Researcher: The target is a diguanylate cyclase from Marinomonas, possibly a single domain of it.
Target sequence: MQKFDFQEFVTALDAGQQAHLEWSRRILRCTVLRSFPDDDVMHNDAHHLCQFGQFLAQHLITFTSINAEQTQRLVTVHQQMHDTIRNLARPISQGLAGNIEDLEHFERCQAELIDHLAYFKTQAIYHYTQIDNLTGLPLRQRLIQEFRGQQQQCSGALALMFIDVDHFKSINDLYGHNMGDTVLQQLVLRIHDVLNIDQSMYRYGGEEFIIMLCAAQVKQAEALAELIRHTVYHTPIVHQDDATIQISVTIGVALARHQEPLVSVIERADKAMYYGKQHGRNRVINADHITLENKS
Starting binder: SMYKEILKLLRRYFSSEFDEEQLEKIAVLIENSGVSSEEALKLIEEAGKEGTEDSMFELLRFLQRNEKKRKLSKSFFSLFS

In silico complex, binder last:
Amino acid sequence: MQKFDFQEFVTALDAGQQAHLEWSRRILRCTVLRSFPDDDVMHNDAHHLCQFGQFLAQHLITFTSINAEQTQRLVTVHQQMHDTIRNLARPISQGLAGNIEDLEHFERCQAELIDHLAYFKTQAIYHYTQIDNLTGLPLRQRLIQEFRGQQQQCSGALALMFIDVDHFKSINDLYGHNMGDTVLQQLVLRIHDVLNIDQSMYRYGGEEFIIMLCAAQVKQAEALAELIRHTVYHTPIVHQDDATIQISVTIGVALARHQEPLVSVIERADKAMYYGKQHGRNRVINADHITLENKS
Amino acid sequence: SMYKEILKLLRRYFSSEFDEEQLEKIAVLIENSGVSSEEALKLIEEAGKEGTEDSMFELLRFLQRNEKKRKLSKSFFSLFS
């Protein structure tokens, strides 16, 4: 989710919440005035036709990426609220007494809908404050929050890749920091192009990135790391229409052991990456395949 | 097995470009790419027509992009069924 898309998303959530709070007011008017609500309420497909329903459909991937189960419940309760208000309003508009069970059902649906909207707004704000403005990537704190859950969900082996841009200081020294920022932005786009939706990338430091994935075995993570390295090396950074800069990355790969804390996995991947930098850069090193000698 | 069939074709078309350890790692990545055995072998044969390092990495990028599209479509569809 891009930064301006985030602000638009939260604004639309607020508008949706406000619109559905107004439905209680509209039902009160129907009761007092003994009148039909407008067609936007009474239409059988009102949940698809209302502005929030269209917003929900347009941003379904964003809602799902935040929480798939809560998105399904939001879709369901939104439709139920529209259905319930029609059931409540119909006898009243015909001059008959309303049904208390219908009123109580509407109140429950409205309360649940508002709770879901508040949940998604809170999650959207939370994700925004943990997003790197330059690259759009989540920061290290989000990695910390997500690691334990991924360790529990992964049926194979949870792998971390520690990625560092080779000679990044030299790029900044030669071309300036604005060009260094462009390098990081294009690097992220190239890596994202070859990642699956469930393979997460984080900005860990200035030029350091972490990828977390559930792999069937370490060989899968190693092959993906090599694909990343190769893609970055063979897709030059474009800084003007007619000029390019070739960059490379060095990648350390570590498999999380059973109940191993995140800091330990990162340390092993970082040491492997550092070993790769000392042995020529532009390479992938498996943490389990190095021997760390303290003395020569 | 799917792994063994994949590795056999990789050896046939790419052994001049990659050593055995590299081909084994690539075979695991392809096996876990979410495509059927038949589709994987067909795609390897197509990349094998050129049989270069570049054709291998184009195949791997293609498989990653396709798996992403498939997972996005599956997630989207499940919300409406």
Every structure and effect discussed here is computed, judged at the interface by a structure prediction model, and no experiment has confirmed any of it. What happens to binding in the Lys68Asn variant?

Modeller: Lys68 sits on the binder's helix 4. Its side chain hydrogen-bonds to the backbone of the target's His192 and Leu195, its own backbone bonds to the target's Asn196, and it packs against that same residue. With asparagine, predicted binding likely goes down, and by a lot: the model no longer settles on a confident placement. Asparagine is shorter and carries no charge, so it probably can't reach what lysine reaches. The starting binder remains the best design so far.

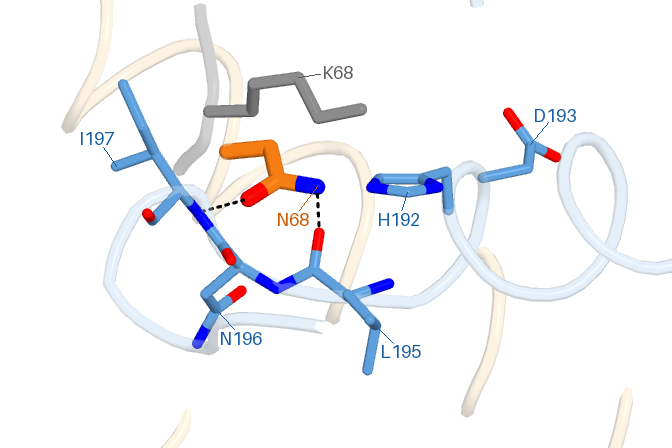
Binder change Lys68Asn, with the old side chain in gray, the new one in orange and the target's His192, Asp193, Leu195, Asn196 and Ile197 in blue. In every panel, a dashed line is a polar contact in that particular model; the text goes by what most predictions agree on, which may be fewer bonds.

Researcher: Next, helix 2 of the binder. Does Leu29Lys compromise binding relative to the best design so far?

Modeller: Leu29 packs against the target's Ala223 and Leu224, a greasy patch. Yes, the change is predicted to compromise binding severely, and the complex loses its confident pose. A likely reason is that lysine puts a positive charge where leucine met nonpolar side chains. Leu29 stays.

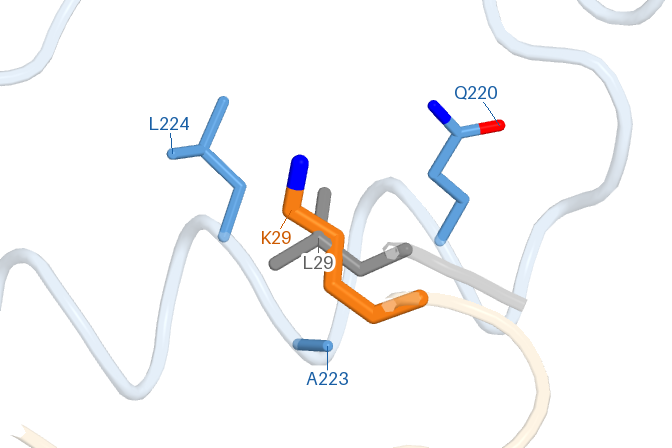
Binder change Leu29Lys beside the target's Gln220, Ala223 and Leu224.

Researcher: The next step makes three changes at once: Ile26Leu + Gln64Glu + Leu79Phe. Does the binder bind the target better with them?

Modeller: Ile26, on helix 2, only grazes the target's Ala223. Gln64, on helix 4, hydrogen-bonds to the backbone of the target's Val194 and packs on Val194 and Leu224. Leu79, near the binder's end, packs on the target's Thr64. The prediction is no, much worse, with no trustworthy placement. The three can't be separated here, though a new negative charge at 64, beside nonpolar Val194 and Leu224, is a plausible suspect. None of the changes is kept.

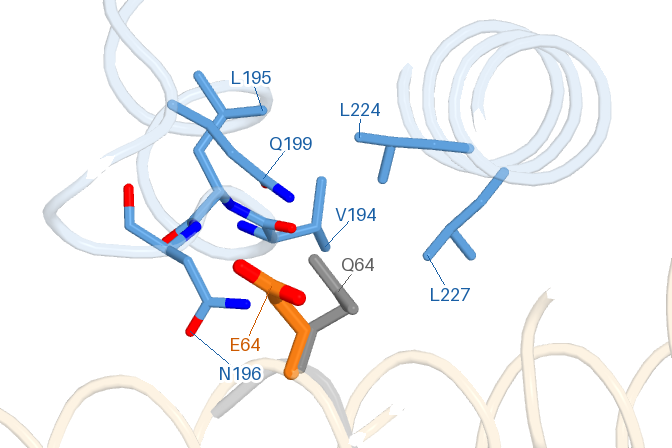
Binder change Gln64Glu, laid onto the earlier design's pose, near the target's Val194, Leu195, Asn196, Gln199, Leu224 and Leu227.

Researcher: Suppose Glu67Ser were introduced into the binder. What would happen to its binding?

Modeller: Glu67, on helix 4, hydrogen-bonds to the target's Asn196 and packs against it. With serine, binding would likely improve, according to the model. The smaller side chain keeps the hydrogen bond to Asn196 but gives up the packing, so the contacts alone don't explain the gain. Ser67 is carried forward in the best design so far.

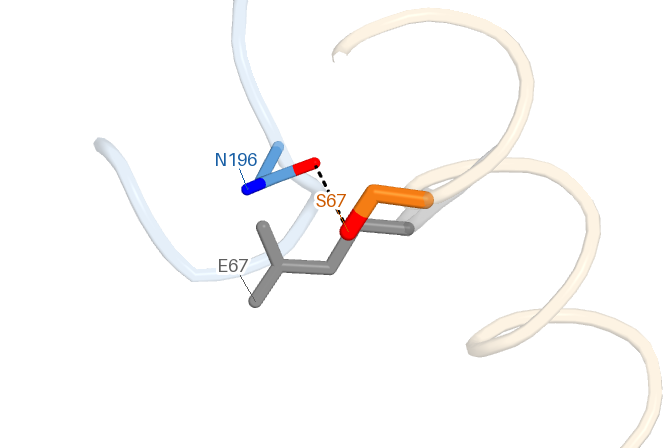
Binder change Glu67Ser beside the target's Asn196.

Researcher: What happens to binding in the Arg61Phe variant?

Modeller: Arg61 lies mid-interface on helix 4. It packs on the target's Val194 and Leu227 and hydrogen-bonds to the target's Thr231. Predicted binding likely falls a long way, and no reliable pose remains. Phenylalanine offers bulk for packing but has no polar group to bond with Thr231, which may be the cost. Arg61 stays.

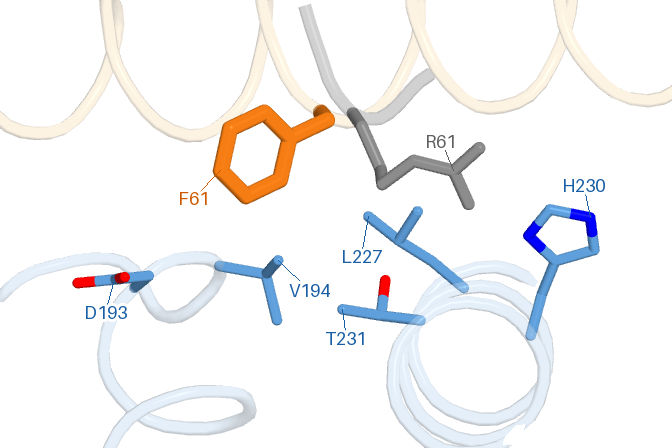
Binder change Arg61Phe among the target's Asp193, Val194, Leu227, His230 and Thr231.

Researcher: One turn earlier on that helix, does Phe57Gln compromise binding relative to the best design so far?

Modeller: Phe57 packs its ring on the target's Glu226, Leu227 and His230. Yes, by the prediction it compromises binding badly, and the model can't place the complex with confidence. Glutamine is polar and has no ring, so it probably makes a poor substitute against Leu227 and His230. Phe57 is retained.

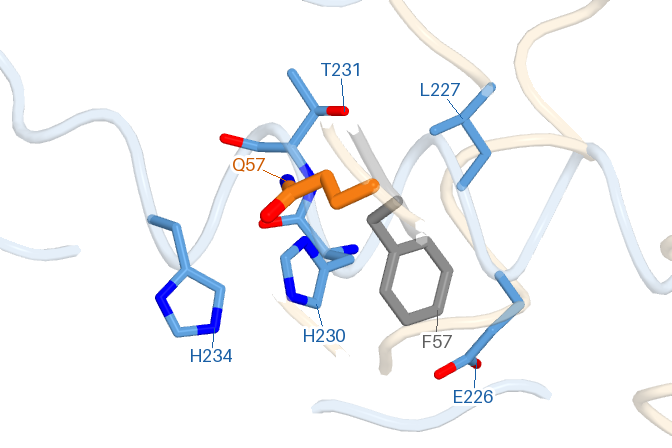
Binder change Phe57Gln, laid onto the earlier design's pose, near the target's Glu226, Leu227, His230, Thr231 and His234.

Researcher: Now Glu24Arg + Leu29Ile + Phe57Met together. Does the binder bind the target better with these?

Modeller: Glu24, on helix 2, forms a salt bridge with the target's Lys219. Leu29 still packs on the target's Ala223 and Leu224, and Phe57 on Glu226, Leu227 and His230. The predicted answer is no, far worse, again without a confident pose. Arginine at 24 would set positive charge against Lys219, which could hurt, but the step doesn't show how much each change contributes. All three are dropped.

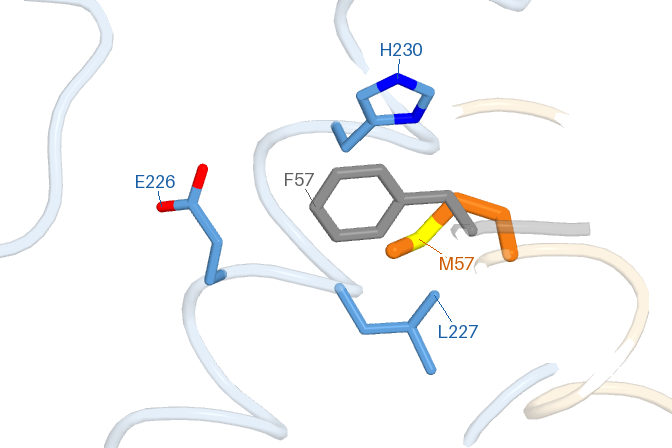
Binder change Phe57Met, laid onto the earlier design's pose, beside the target's Glu226, Leu227 and His230.

Researcher: Suppose Leu29Lys + Glu53Asp + Asp54Ser were introduced into the binder. What would happen to its binding?

Modeller: Leu29 has the nonpolar contacts already described. Glu53, at the start of helix 4, packs on the target's His230, and its neighbour Asp54 only brushes that histidine. Binding would probably weaken drastically, as modelled, with the pose lost. Leu29Lys does the same on its own, so it may well account for this result; the effects of the other two remain unknown. The best design so far is unchanged.

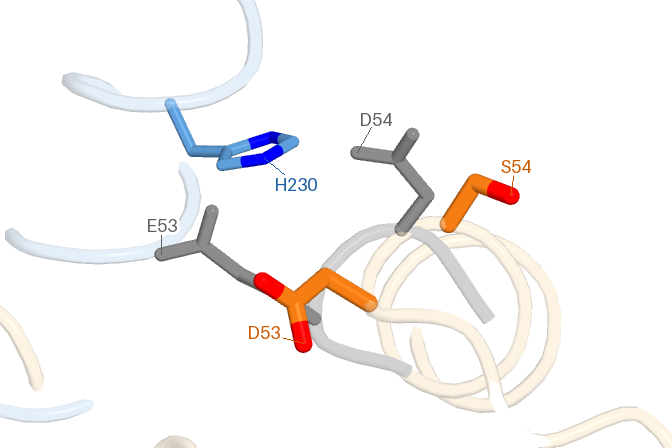
Binder changes Glu53Asp and Asp54Ser, laid onto the earlier design's pose, beside the target's His230.

Researcher: What happens to binding in the Lys25Tyr + Glu53Tyr + Ser67Asn variant?

Modeller: Lys25, on helix 2, packs on the target's Lys219 and Glu222 and forms a salt bridge with Glu222. Glu53 packs on the target's His230, and Ser67 hydrogen-bonds to the target's Asn196. Predicted binding likely drops sharply, leaving no dependable placement. Tyrosine at 25 can't replace the salt bridge to Glu222, one possible cause among three changes that can't be told apart. None is adopted.

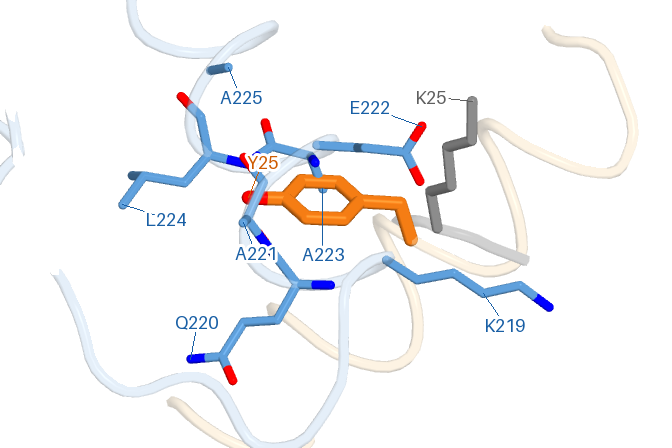
Binder change Lys25Tyr, laid onto the earlier design's pose, near the target's Lys219, Gln220, Ala221, Glu222, Ala223, Leu224 and Ala225.

Researcher: Back to position 57. Does Phe57Tyr compromise binding relative to the best design so far?

Modeller: Phe57 still packs on the target's Glu226, Leu227 and His230. No, it's a predicted improvement. The tyrosine packs on Leu227 and His230, and the binder's pose shifts. The aromatic ring is kept, which probably preserves the packing, but the contacts don't show where the extra benefit comes from. Tyr57 joins Ser67 in the best design so far.

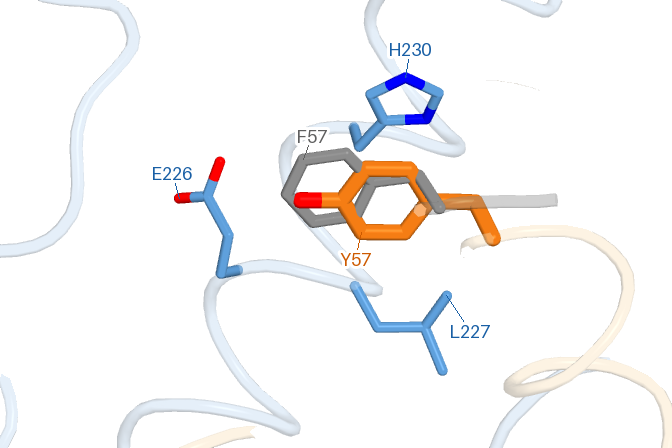
Binder change Phe57Tyr beside the target's Glu226, Leu227 and His230.

Researcher: Does the binder bind the target better with Tyr57Ile + Arg61Glu + Leu72Phe?

Modeller: Tyr57 packs on the target's Leu227 and His230. Arg61 now packs on the target's Val194 and hydrogen-bonds to Thr231. Leu72, further along helix 4, has no steady contact. The model expects much worse binding, with no confident pose. Isoleucine removes the ring at 57 and glutamate reverses the charge at 61; either could contribute, but the step can't say which matters. The best design so far stands.

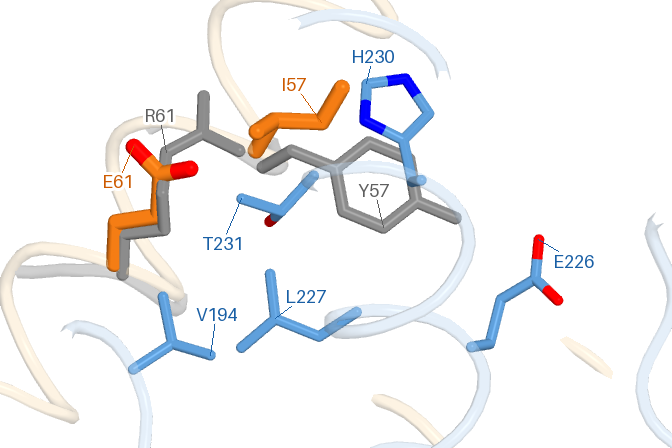
Binder changes Tyr57Ile and Arg61Glu, laid onto the earlier design's pose, near the target's Val194, Glu226, Leu227, His230 and Thr231.

Researcher: Suppose Ile26Phe + Gln64Met + Ser75Arg were introduced into the binder. What would happen to its binding?

Modeller: Ile26 barely meets the target's Ala223. Gln64 packs on the target's Val194 and Leu224, and hydrogen-bonds to the backbone of Val194 and to Gln199. Ser75, late in helix 4, has no steady contact. Together, the changes would likely improve binding, the model predicts. Phe26 now packs on the target's Glu226, Met64 keeps only Val194, and Arg75 lightly touches Ile197. The pose shifts too: Tyr57 gains a hydrogen bond to Glu226, Lys25 packs on Ala223 and Lys71 on Asn196. These gains may outweigh the lost hydrogen bonds at 64, but credit can't be divided among the three. All are carried forward.

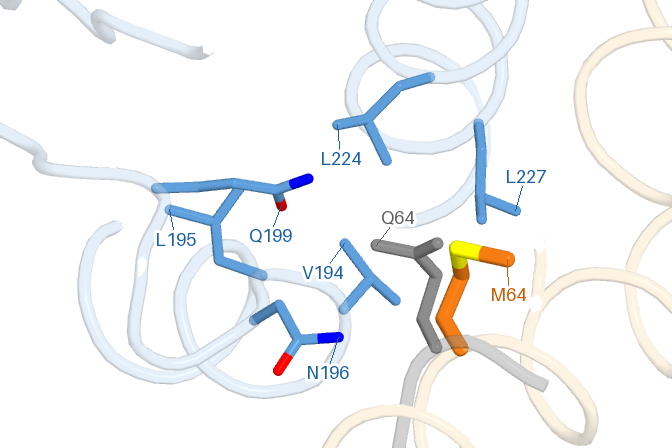
Binder change Gln64Met near the target's Val194, Leu195, Asn196, Gln199, Leu224 and Leu227.

Researcher: What happens to binding in the Lys68Arg variant?

Modeller: Lys68 hydrogen-bonds to the backbone of the target's His192 and Leu195 and packs on Asn196. Predicted binding likely stays about where it is. Arginine keeps those contacts and adds more, including a salt bridge with the target's Asp193. Arg65 on the binder already pairs with Asp193, so the new bridge may be partly redundant. Lys68 remains in the best design so far.

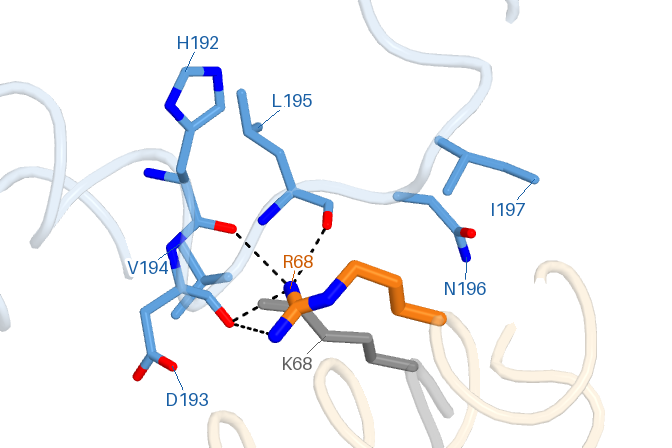
Binder change Lys68Arg among the target's His192, Asp193, Val194, Leu195, Asn196 and Ile197.

Researcher: Does Tyr57Glu compromise binding relative to the best design so far?

Modeller: Tyr57 hydrogen-bonds to the target's Glu226 and packs on Glu226, Leu227 and His230. Yes, the predicted loss is large, and the confident pose disappears. Glutamate loses the ring and probably repels Glu226, since both are negatively charged. Tyr57 stays.

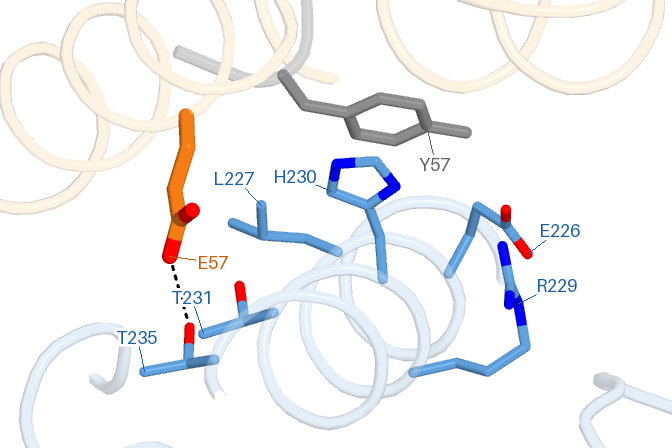
Binder change Tyr57Glu near the target's Glu226, Leu227, Arg229, His230, Thr231 and Thr235.

Researcher: Which design comes out best overall?

Modeller: The one carrying Ile26Phe + Phe57Tyr + Gln64Met + Glu67Ser + Ser75Arg. It is predicted to bind far better than the starting binder, with a confident interface.
Final binder: SMYKEILKLLRRYFSSEFDEEQLEKFAVLIENSGVSSEEALKLIEEAGKEGTEDSMYELLRFLMRNSKKRKLSKRFFSLFS

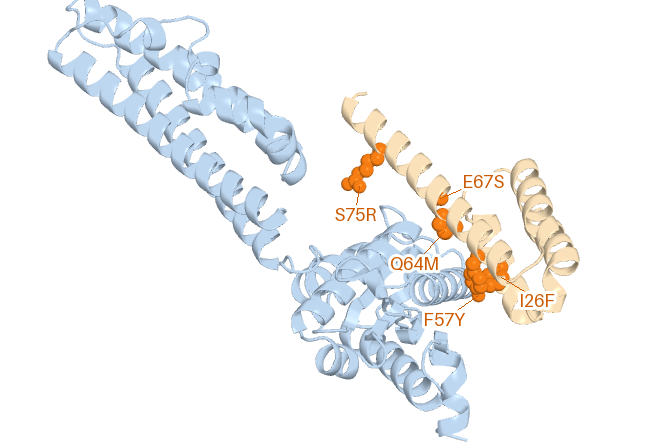
The whole final complex, with the target in pale blue, the binder in pale orange and the side chains that differ from the start as orange spheres.

Researcher: So what does this target want from a binder?

Modeller: The predictions favor two helices with distinct jobs. On helix 2, position 29 wants a nonpolar side chain against the target's Ala223 and Leu224; lysine fails there even alone. Glu24 and Lys25 pair with the target's Lys219 and Glu222, so keeping those charges looks sensible, though they are only tested in groups.

On helix 4, position 57 wants an aromatic ring, with tyrosine favored over phenylalanine. Glutamine and glutamate each fail there alone, while methionine and isoleucine fail only in company. Position 61 favors arginine, which combines packing with a hydrogen bond to the target's Thr231. Position 68 needs a long, positively charged side chain: lysine and arginine do about equally well, and asparagine fails. At 67, serine beats glutamate. Arg65 and Lys71 form salt bridges with the target's Asp193 and Asp198, but neither is tested.

Phe26, Met64 and Arg75 help as a set, so their separate worth is open. The main things to avoid are charge in the nonpolar patch at 29, loss of the ring at 57, and a short side chain at 68.